# Side-chain changes in a minibinder against an allophanate hydrolase C-terminal domain-containing protein

The target was an allophanate hydrolase C-terminal domain-containing protein from Streptomycetaceae.

Target sequence: MPRIFFNGQAMVGGPFHAKVADALIGPARTAPGYRFFSIDHSGGTDVCPGLLPDPTVDTAIEGELYDISLERLRDDVLPGEPRELELGVITLEDGSACFSMLLARGEAERGVHREITHHGGWRAYLATLGRTA

Starting minibinder sequence: MEGFTLREMLEELEKLAEETLKEVKKRRKKKGKKKSKMERKFESALKDFKESRKNGIPNIEVLSKLRSLMIAMLSPQ

Computed backbone of the complex, before any changes:
């Protein structure tokens, strides 16, 4: 069964977790070489993160790993994902590969998304905003 | 260490794209609609991805095109 790395609103405690809760394997971290962004769709209340592979950095991003079928990805996860994201393949800290939502090609160059790499993960970032989800 | 390699995950991406196309065709035919421009673009991108993968890792242009069209194929229109 393929695996997906969630790093935002689908994680434990997040508003979309219920759709994937039964598939949770546990906490995980990307390999070095990833930047992390916040995408704001509705004036700060409808936000989601996106990963950006960047071999020039040594940063790694916290998230959660899930065992999820291709059917569930097609039917339950990917529909409704924002256009700023695309489904990609990343490398985890342990050297294995998995699916993850990446910032779509060209989005970083637009300069409109907030880089949040230095927070190391979505939960840490939300905590700076006084939020839990 | 149990997990997928990059090559194995690209095989899974191909399977997902094939299943996505099959489902979109099924839903379109059920509604009696003609093949859209988006569906034709996705078919072409998937063909290119499959061809490129025969020789190893697809180049970034081929990979990005397939990935970007997959969400569009699955999004409500």
């Amino acid at each position: 069964m393929p695996r997906i790395f969630f790093n935002g609103q689908a994680m434990v405690g997040g508003p979309f977790h219920a759709k994937v809760a039964d598939a949770l394997i546990g906490p995980a971290r990307t390999a070095p070489g990833y930047r992390f962004f916040s995408i704001d769709h509705s004036g700060g209340t409808d936000v989601c993160p996106g990963l950006l592979p960047d071999p020039t950095v040594d940063t790694a991003i916290e998230g959660e790993l899930y065992d999820i079928s291709l059917e569930r990805l097609r039917d339950d996860v990917l529909p409704g994902e924002p256009r700023e994201l695309e489904l990609g393949v990343i490398t985890l800290e342990d050297g294995s590969a998995c699916f993850s939502m990446l910032l779509a090609r060209g989005e970083a160059e637009r300069g409109v998304h907030r880089e949040i790499t230095h927070h190391g993960g979505w939960r840490a970032y939300l905590a700076t905003l006084g939020r839990t989800a | 260490m149990e997990g997928f390699t990059l090559r194995e995950m690209l095989e899974e991406l191909e399977k997902l794209a094939e299943e996505t196309l099959k489902e979109v065709k099924k839903r379109r035919k059920k509604k009696g609609k003609k093949k859209s421009k988006m569906e034709r673009k996705f078919e072409s991108a998937l063909k290119d991805f499959k061809e490129s993968r025969k020789n190893g890792i697809p180049n970034i242009e081929v990979l990005s095109k397939l990935r970007s069209l997959m969400i569009a194929m699955l999004s409500p229109q």

All structures and binding outcomes described here were predicted by computation, and none was measured in an experiment.

## Step 1: L16K and E19A

Changing L16 to lysine and E19 to alanine in the binder's first helix was expected to reduce affinity greatly. In the starting design, which served as the parent, L16 lay against target L70 and R74, and E19 formed a salt bridge with that arginine. The variant could not be placed reliably on the target. Removing an acid while adding a positive charge beside target R74 plausibly turned attraction into repulsion, although neither change was tested alone.

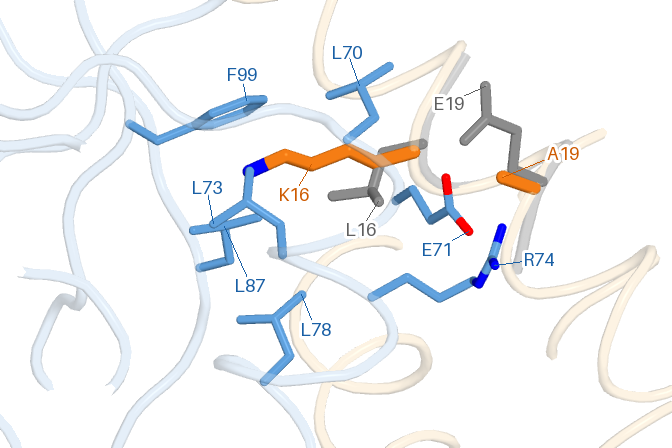
L16K and E19A overlaid on the parent's pose near target L70 and R74, with old side chains gray, new ones orange and target residues blue. Each close-up shows one of several predicted models, with close polar atoms joined by dashes; the discussion ignores those that don't recur across predictions.

## Step 2: S75K

S75K, in the loop after the binder's third helix, was expected to enhance affinity. The serine had made no consistent contact, whereas the lysine hydrogen-bonded to the backbone of target P79 and E81, where a helix gave way to a loop. Carbonyl oxygens at a helix end often lack partners, and a long, positively charged side chain probably reached groups that serine could not. This variant became the parent.

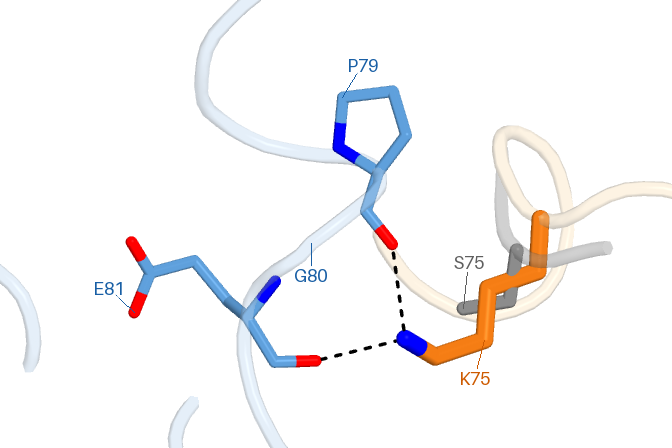
S75K beside target P79, G80 and E81.

## Step 3: F4D and L13I

A large loss of affinity was predicted for F4D, in the binder's N-terminal loop, combined with L13I in the first helix. F4 had rested against target M1, P2 and R3 while its backbone hydrogen-bonded to that of target A97, and L13 had contacted target F99. No dependable binding arrangement emerged for the variant, which was discarded. The loss of aromatic packing, the β-branched isoleucine in a helix, or both could have been responsible.

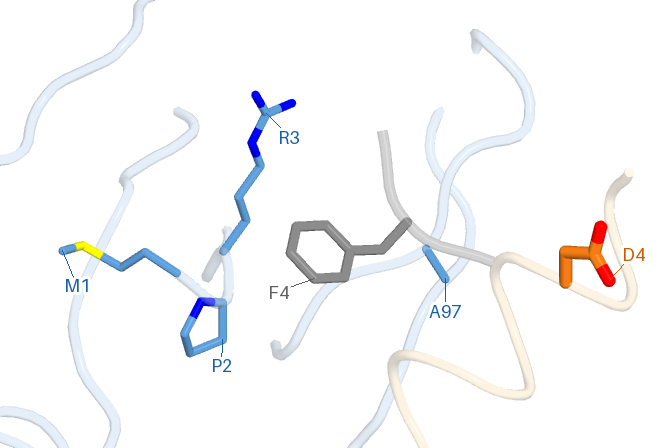
F4D superimposed on the parent's pose, with target M1, P2, R3 and A97.

## Step 4: L74F and K75E

Together, L74F at the end of the third helix and the adjacent K75E were expected to reduce affinity sharply. The phenylalanine kept the leucine's contacts with target R74 and L78 and added P79, but the glutamate lost the lysine's hydrogen bonds and found no regular partner. A carboxylate cannot donate hydrogen bonds to backbone carbonyls, which offered a likely explanation, though a cost from the larger ring could not be excluded. Neither change was kept.

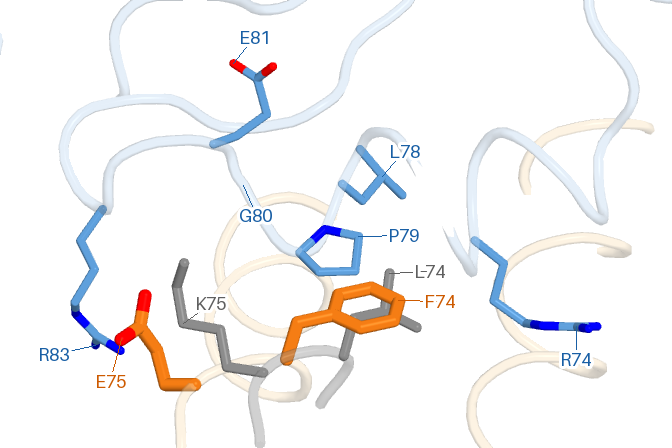
L74F and K75E with target R74, L78, P79 and E81.

## Step 5: T5I and K15A

Pairing T5I in the N-terminal loop with K15A in the first helix lowered predicted affinity greatly. In the parent, T5 only grazed target A97 and K15 leaned on target L70; the variant's position on the target was uncertain. Alanine may have removed useful packing by the lysine's hydrocarbon stem, but these modest contacts did not explain the size of the effect. The parent was retained.

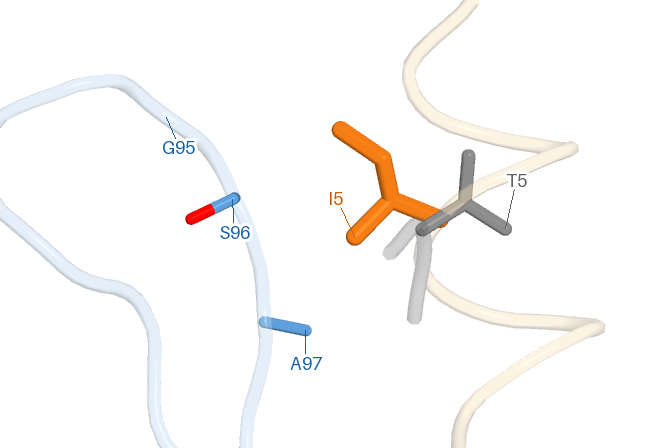
T5I overlaid on the parent's pose beside target G95, S96 and A97.

## Step 6: L16V and L74W

L16V in the first helix and L74W in the third were jointly expected to reduce affinity severely. Both leucines had touched target R74, with binder L16 also meeting target L70 and binder L74 meeting target L78. The variant gave no trustworthy model of the complex and was set aside. Valine may have been too short for its site, or tryptophan too bulky, but the pairing left their shares unresolved.

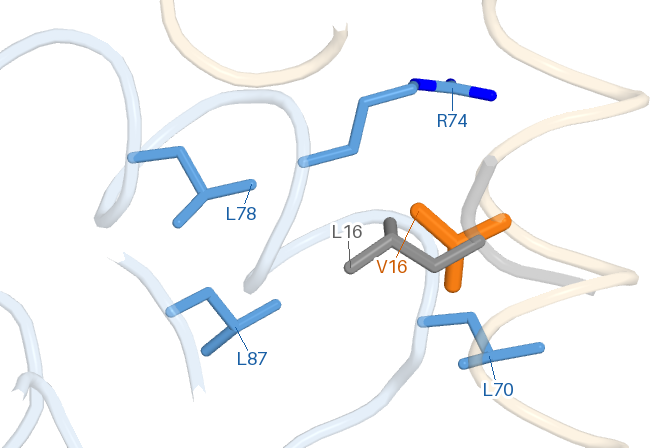
L16V near target L70, R74, L78 and L87.

## Step 7: I71W

On its own, I71W in the third helix was expected to reduce affinity greatly. The isoleucine had contacted target E86, while the tryptophan spread over target L78, E81, E86 and M101 and hydrogen-bonded to the backbone of L85. These added contacts did not account for the result. The large, rigid indole may have been difficult to accommodate, and the parent kept its isoleucine.

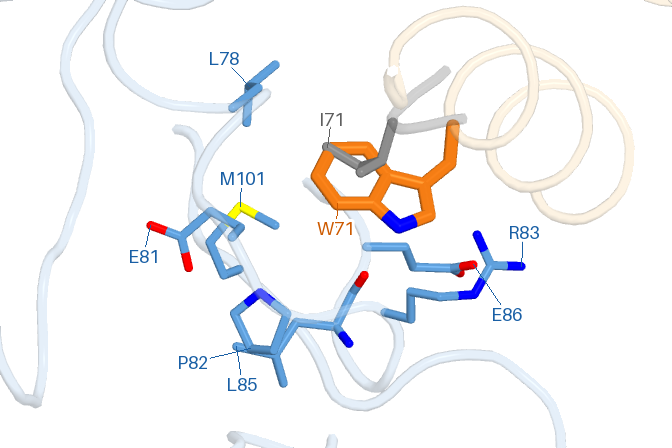
I71W among target L78, E81, L85, E86 and M101.

## Step 8: K15Y and E23W

Predicted affinity fell when K15Y and E23W were introduced into the first helix. Tyrosine preserved the lysine's contact with target L70, but tryptophan did not maintain the glutamate's contact with target R74. Losing an acid near that arginine may have mattered, although the tyrosine's contribution was not separated. Neither aromatic residue gained a new partner, and neither was carried forward.

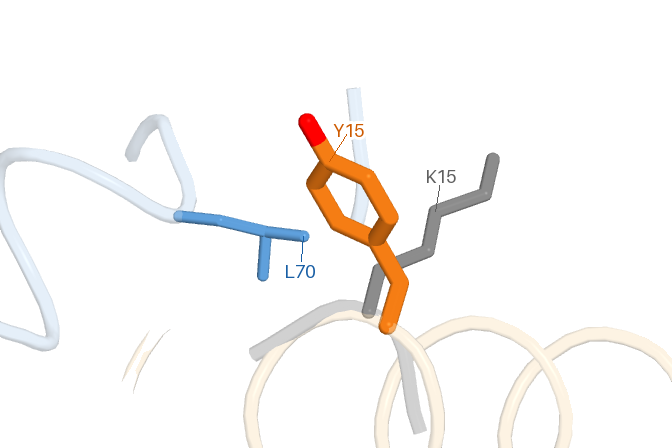
K15Y next to target L70.

## Step 9: L74I

The third-helix change L74I was expected to reduce affinity. Isoleucine still met target L78 but exchanged the contact with target R74 for one with P79. Binder K75 also lost its hydrogen bond to the backbone of target P79, while binder S68 gained one to target E86. Moving the side chain's branch point apparently disturbed the fit of the neighboring lysine, and leucine stayed.

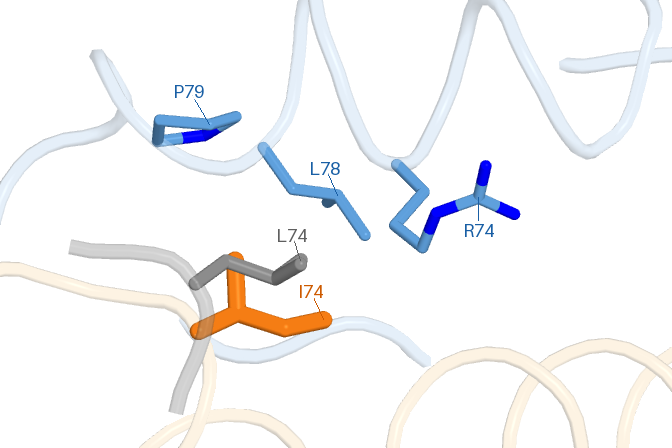
L74I with target R74, L78 and P79.

## Step 10: S68R and K75L

A steep drop in affinity was predicted for S68R in the third helix together with K75L in the following loop. The arginine, like the serine, only brushed target E86. Leucine, whose side chain cannot form hydrogen bonds, gave up the lysine's hold on the backbone of target P79 and E81, a plausible source of the decline.

Elsewhere, binder I60 and S64 gained contact with target R105, binder R67 hydrogen-bonded to the backbone of target L87, and binder E12 left target P2. The gains evidently did not compensate, and the parent stood.

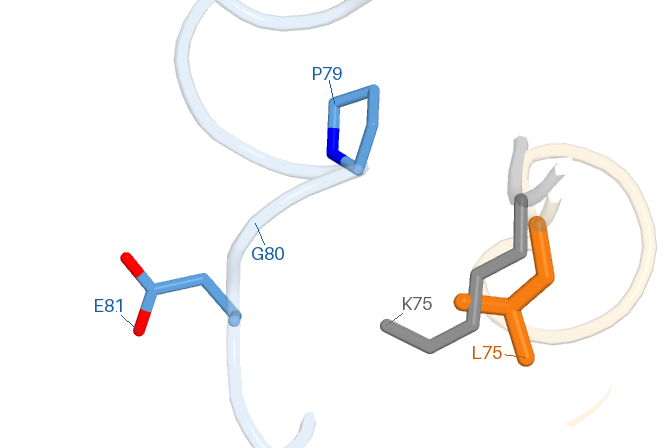
K75L beside target P79, G80 and E81.

## Step 11: S64K

S64K in the third helix was expected to leave affinity essentially unchanged. The serine had only marginal contact with target E86 and R105, and the lysine engaged nothing consistently. With little to lose and no new interaction, this position seemed peripheral. The change was not adopted.

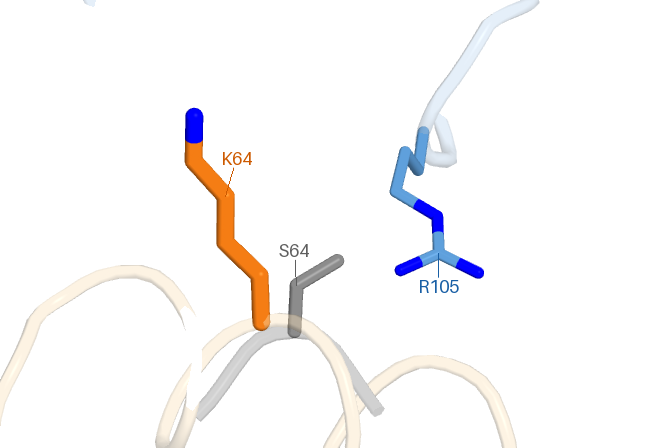
S64K in the vicinity of target R105.

## Step 12: M9Q

Replacing M9 with glutamine in the first helix was expected to reduce affinity. Methionine had nestled against target V89, A97, C98 and F99, a largely nonpolar patch of β-strands. In the variant the binder sat in a different pose, with the glutamine merely skimming target T91. The side chains are similar in length, so the polar amide was probably a poor chemical match for the patch. Methionine was retained.

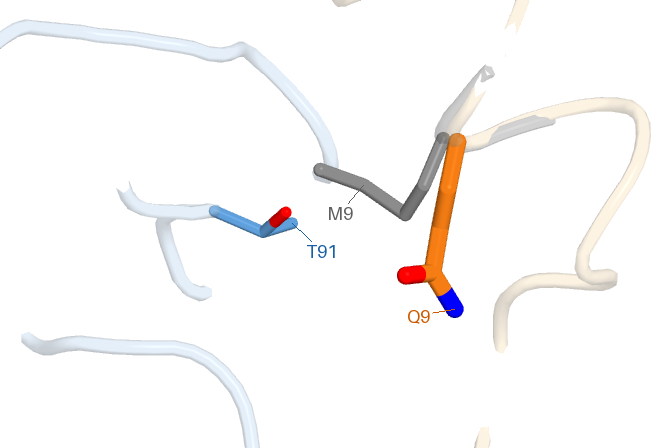
M9Q near target T91, with the parent binder superimposed on the new pose.

## Step 13: R67Y

R67Y in the third helix brought a large predicted loss of affinity. Arginine had lain along target E86 and L87 and formed a salt bridge with E86; tyrosine instead contacted target L78 and L87, and the binder shifted. Binder L16 now met target E71, and binder T20 and S64 hydrogen-bonded to target R74 and E86, respectively. However, binder F4 lost its backbone hydrogen bond to target A97, and binder E12 parted from target P2 and F99.

These distant effects suggested that the arginine helped to hold the whole binder in register. It remained in the parent.

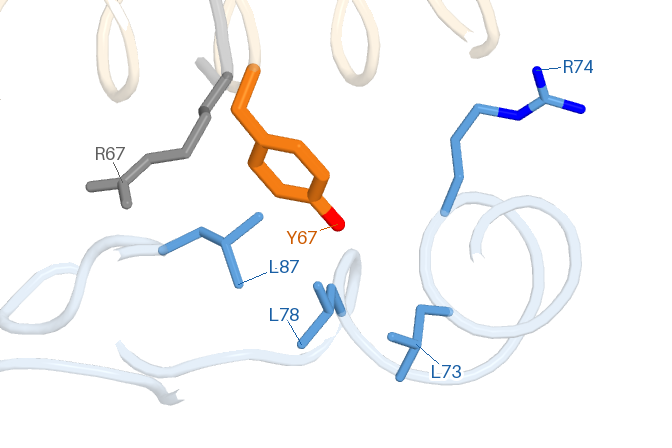
R67Y with target L73, R74, L78 and L87, the parent binder being overlaid on the new pose.

## Step 14: K75M

The loop change K75M was expected to reduce affinity. Methionine made only glancing contact with target P79 in place of the lysine's hydrogen bonds to P79 and E81, although binder R67 gained contact with target G88. Because methionine offers much of lysine's reach without its charged amino group, this single change pointed to the polar tip as the useful feature. It was not kept.

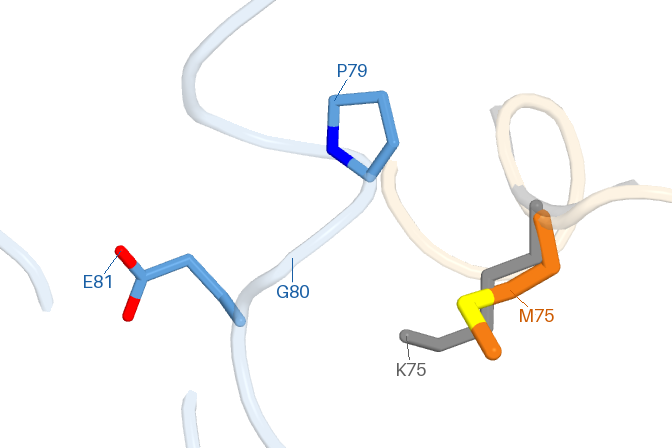
K75M near target P79, G80 and E81.

## Step 15: E2D

No appreciable difference in affinity was predicted for E2D, near the binder's N terminus. Glutamate had lightly touched target R3, and aspartate was similarly tentative toward target R3, D94 and S96. Shortening a loosely engaged side chain while preserving its charge seemed to matter little, and the parent was left as it was.

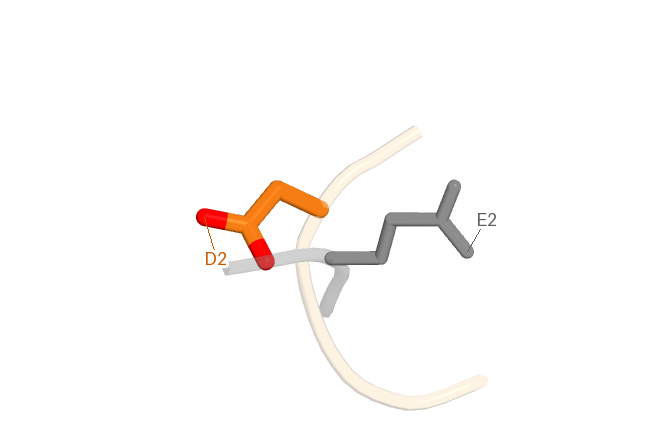
E2D, with no target residue near enough to be shown.

## Step 16: K75N

With K75N in the C-terminal loop, affinity was expected to decline. Asparagine kept a hydrogen bond to the backbone of target P79 but not to E81, and binder R67 picked up contact with target G88. A short, neutral donor apparently replaced only part of what the long, charged lysine supplied. The variant was dropped.

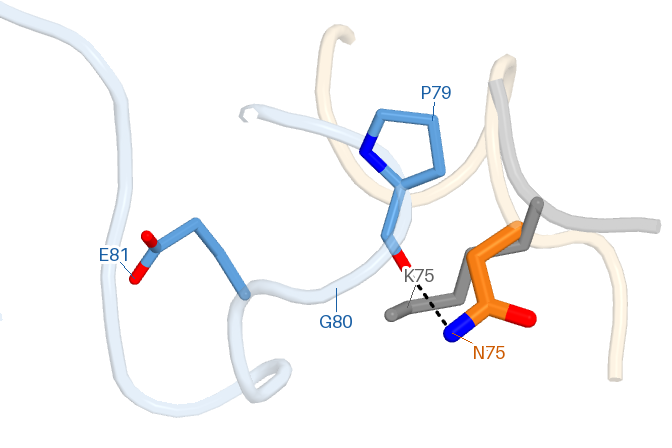
K75N alongside target P79, G80 and E81.

## Step 17: I71M and K75R

I71M in the third helix, combined with K75R in the following loop, was expected to enhance affinity greatly. Methionine retained the isoleucine's contact with target E86 and also reached target L78. Arginine moved the hydrogen bonding from the backbone of target P79 and E81 to that of P82 and L85, and rested against target R83.

The flexible methionine may have adapted to a site that suited tryptophan poorly, while the broad guanidinium group was probably well shaped to span separate carbonyls. Neither change was made alone, so the gain could be assigned only to the pair. Both were carried into the new parent.

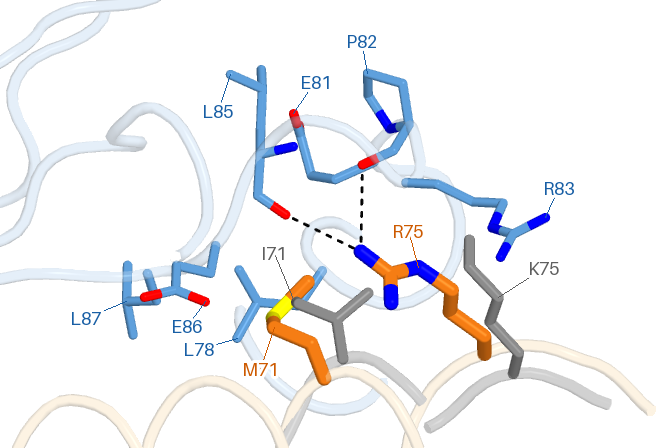
I71M and K75R with target L78, P82, R83, L85 and E86.

## Step 18: E61D

E61D in the third helix left predicted affinity about level with that of the new parent. Glutamate had formed a salt bridge with target R105, which the shorter aspartate scarcely reached. The bridge therefore seemed to contribute little, or perhaps a nearby negative charge was sufficient. The change was not retained.

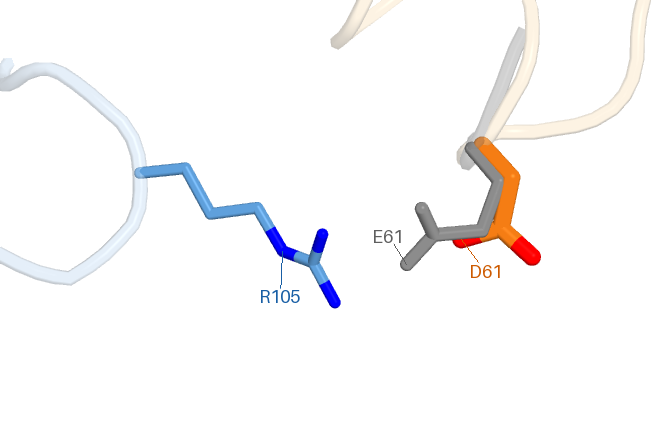
E61D near target R105.

## The resulting design

The best design overall came from step 17 and differed from the start by I71M and S75R, the latter reached by way of lysine. Its interface was modelled with confidence, and its predicted affinity was far higher than that of the starting design.

Final sequence: MEGFTLREMLEELEKLAEETLKEVKKRRKKKGKKKSKMERKFESALKDFKESRKNGIPNIEVLSKLRSLMMAMLRPQ

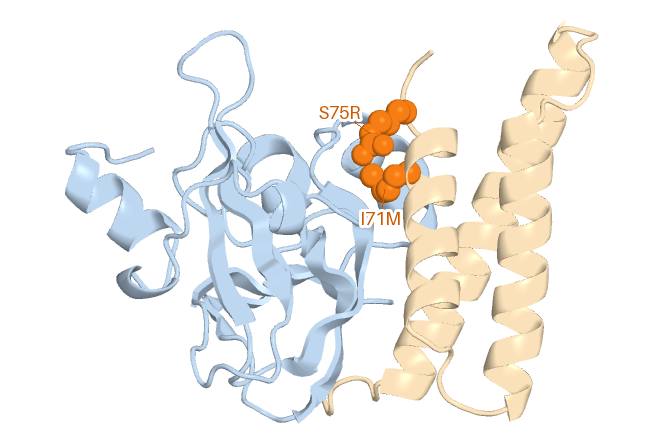
The whole final complex, with the target pale blue, the binder pale orange and the changed side chains M71 and R75 as orange spheres.

## What the predictions favored for this target

At the binder's C-terminal end, the predictions favored a long, positively charged hydrogen-bond donor at position 75, facing the target backbone from P79 to L85. Lysine outperformed serine, methionine and asparagine, and the best combination placed arginine there with a flexible methionine at 71. Leucine was preferred to isoleucine at binder position 74, against target R74 and L78, and arginine to tyrosine at 67, where it paired with target E86.

On the first helix, the predictions favored a nonpolar methionine at position 9 against the target patch around V89 and F99. Paired changes gave less direct support for keeping the binder's aromatic F4, the leucines at 13 and 16, K15 against target L70, and the acidic E19 and E23 near target R74. Binder positions 2, 61 and 64 were indifferent to the changes tried.

The predictions argued against polar groups on the nonpolar patch, the loss of the charged donor at binder position 75, and large aromatic rings at 67 or 71. Added contacts alone did not ensure higher predicted affinity; the shape and chemistry of the side chain appeared to count for more.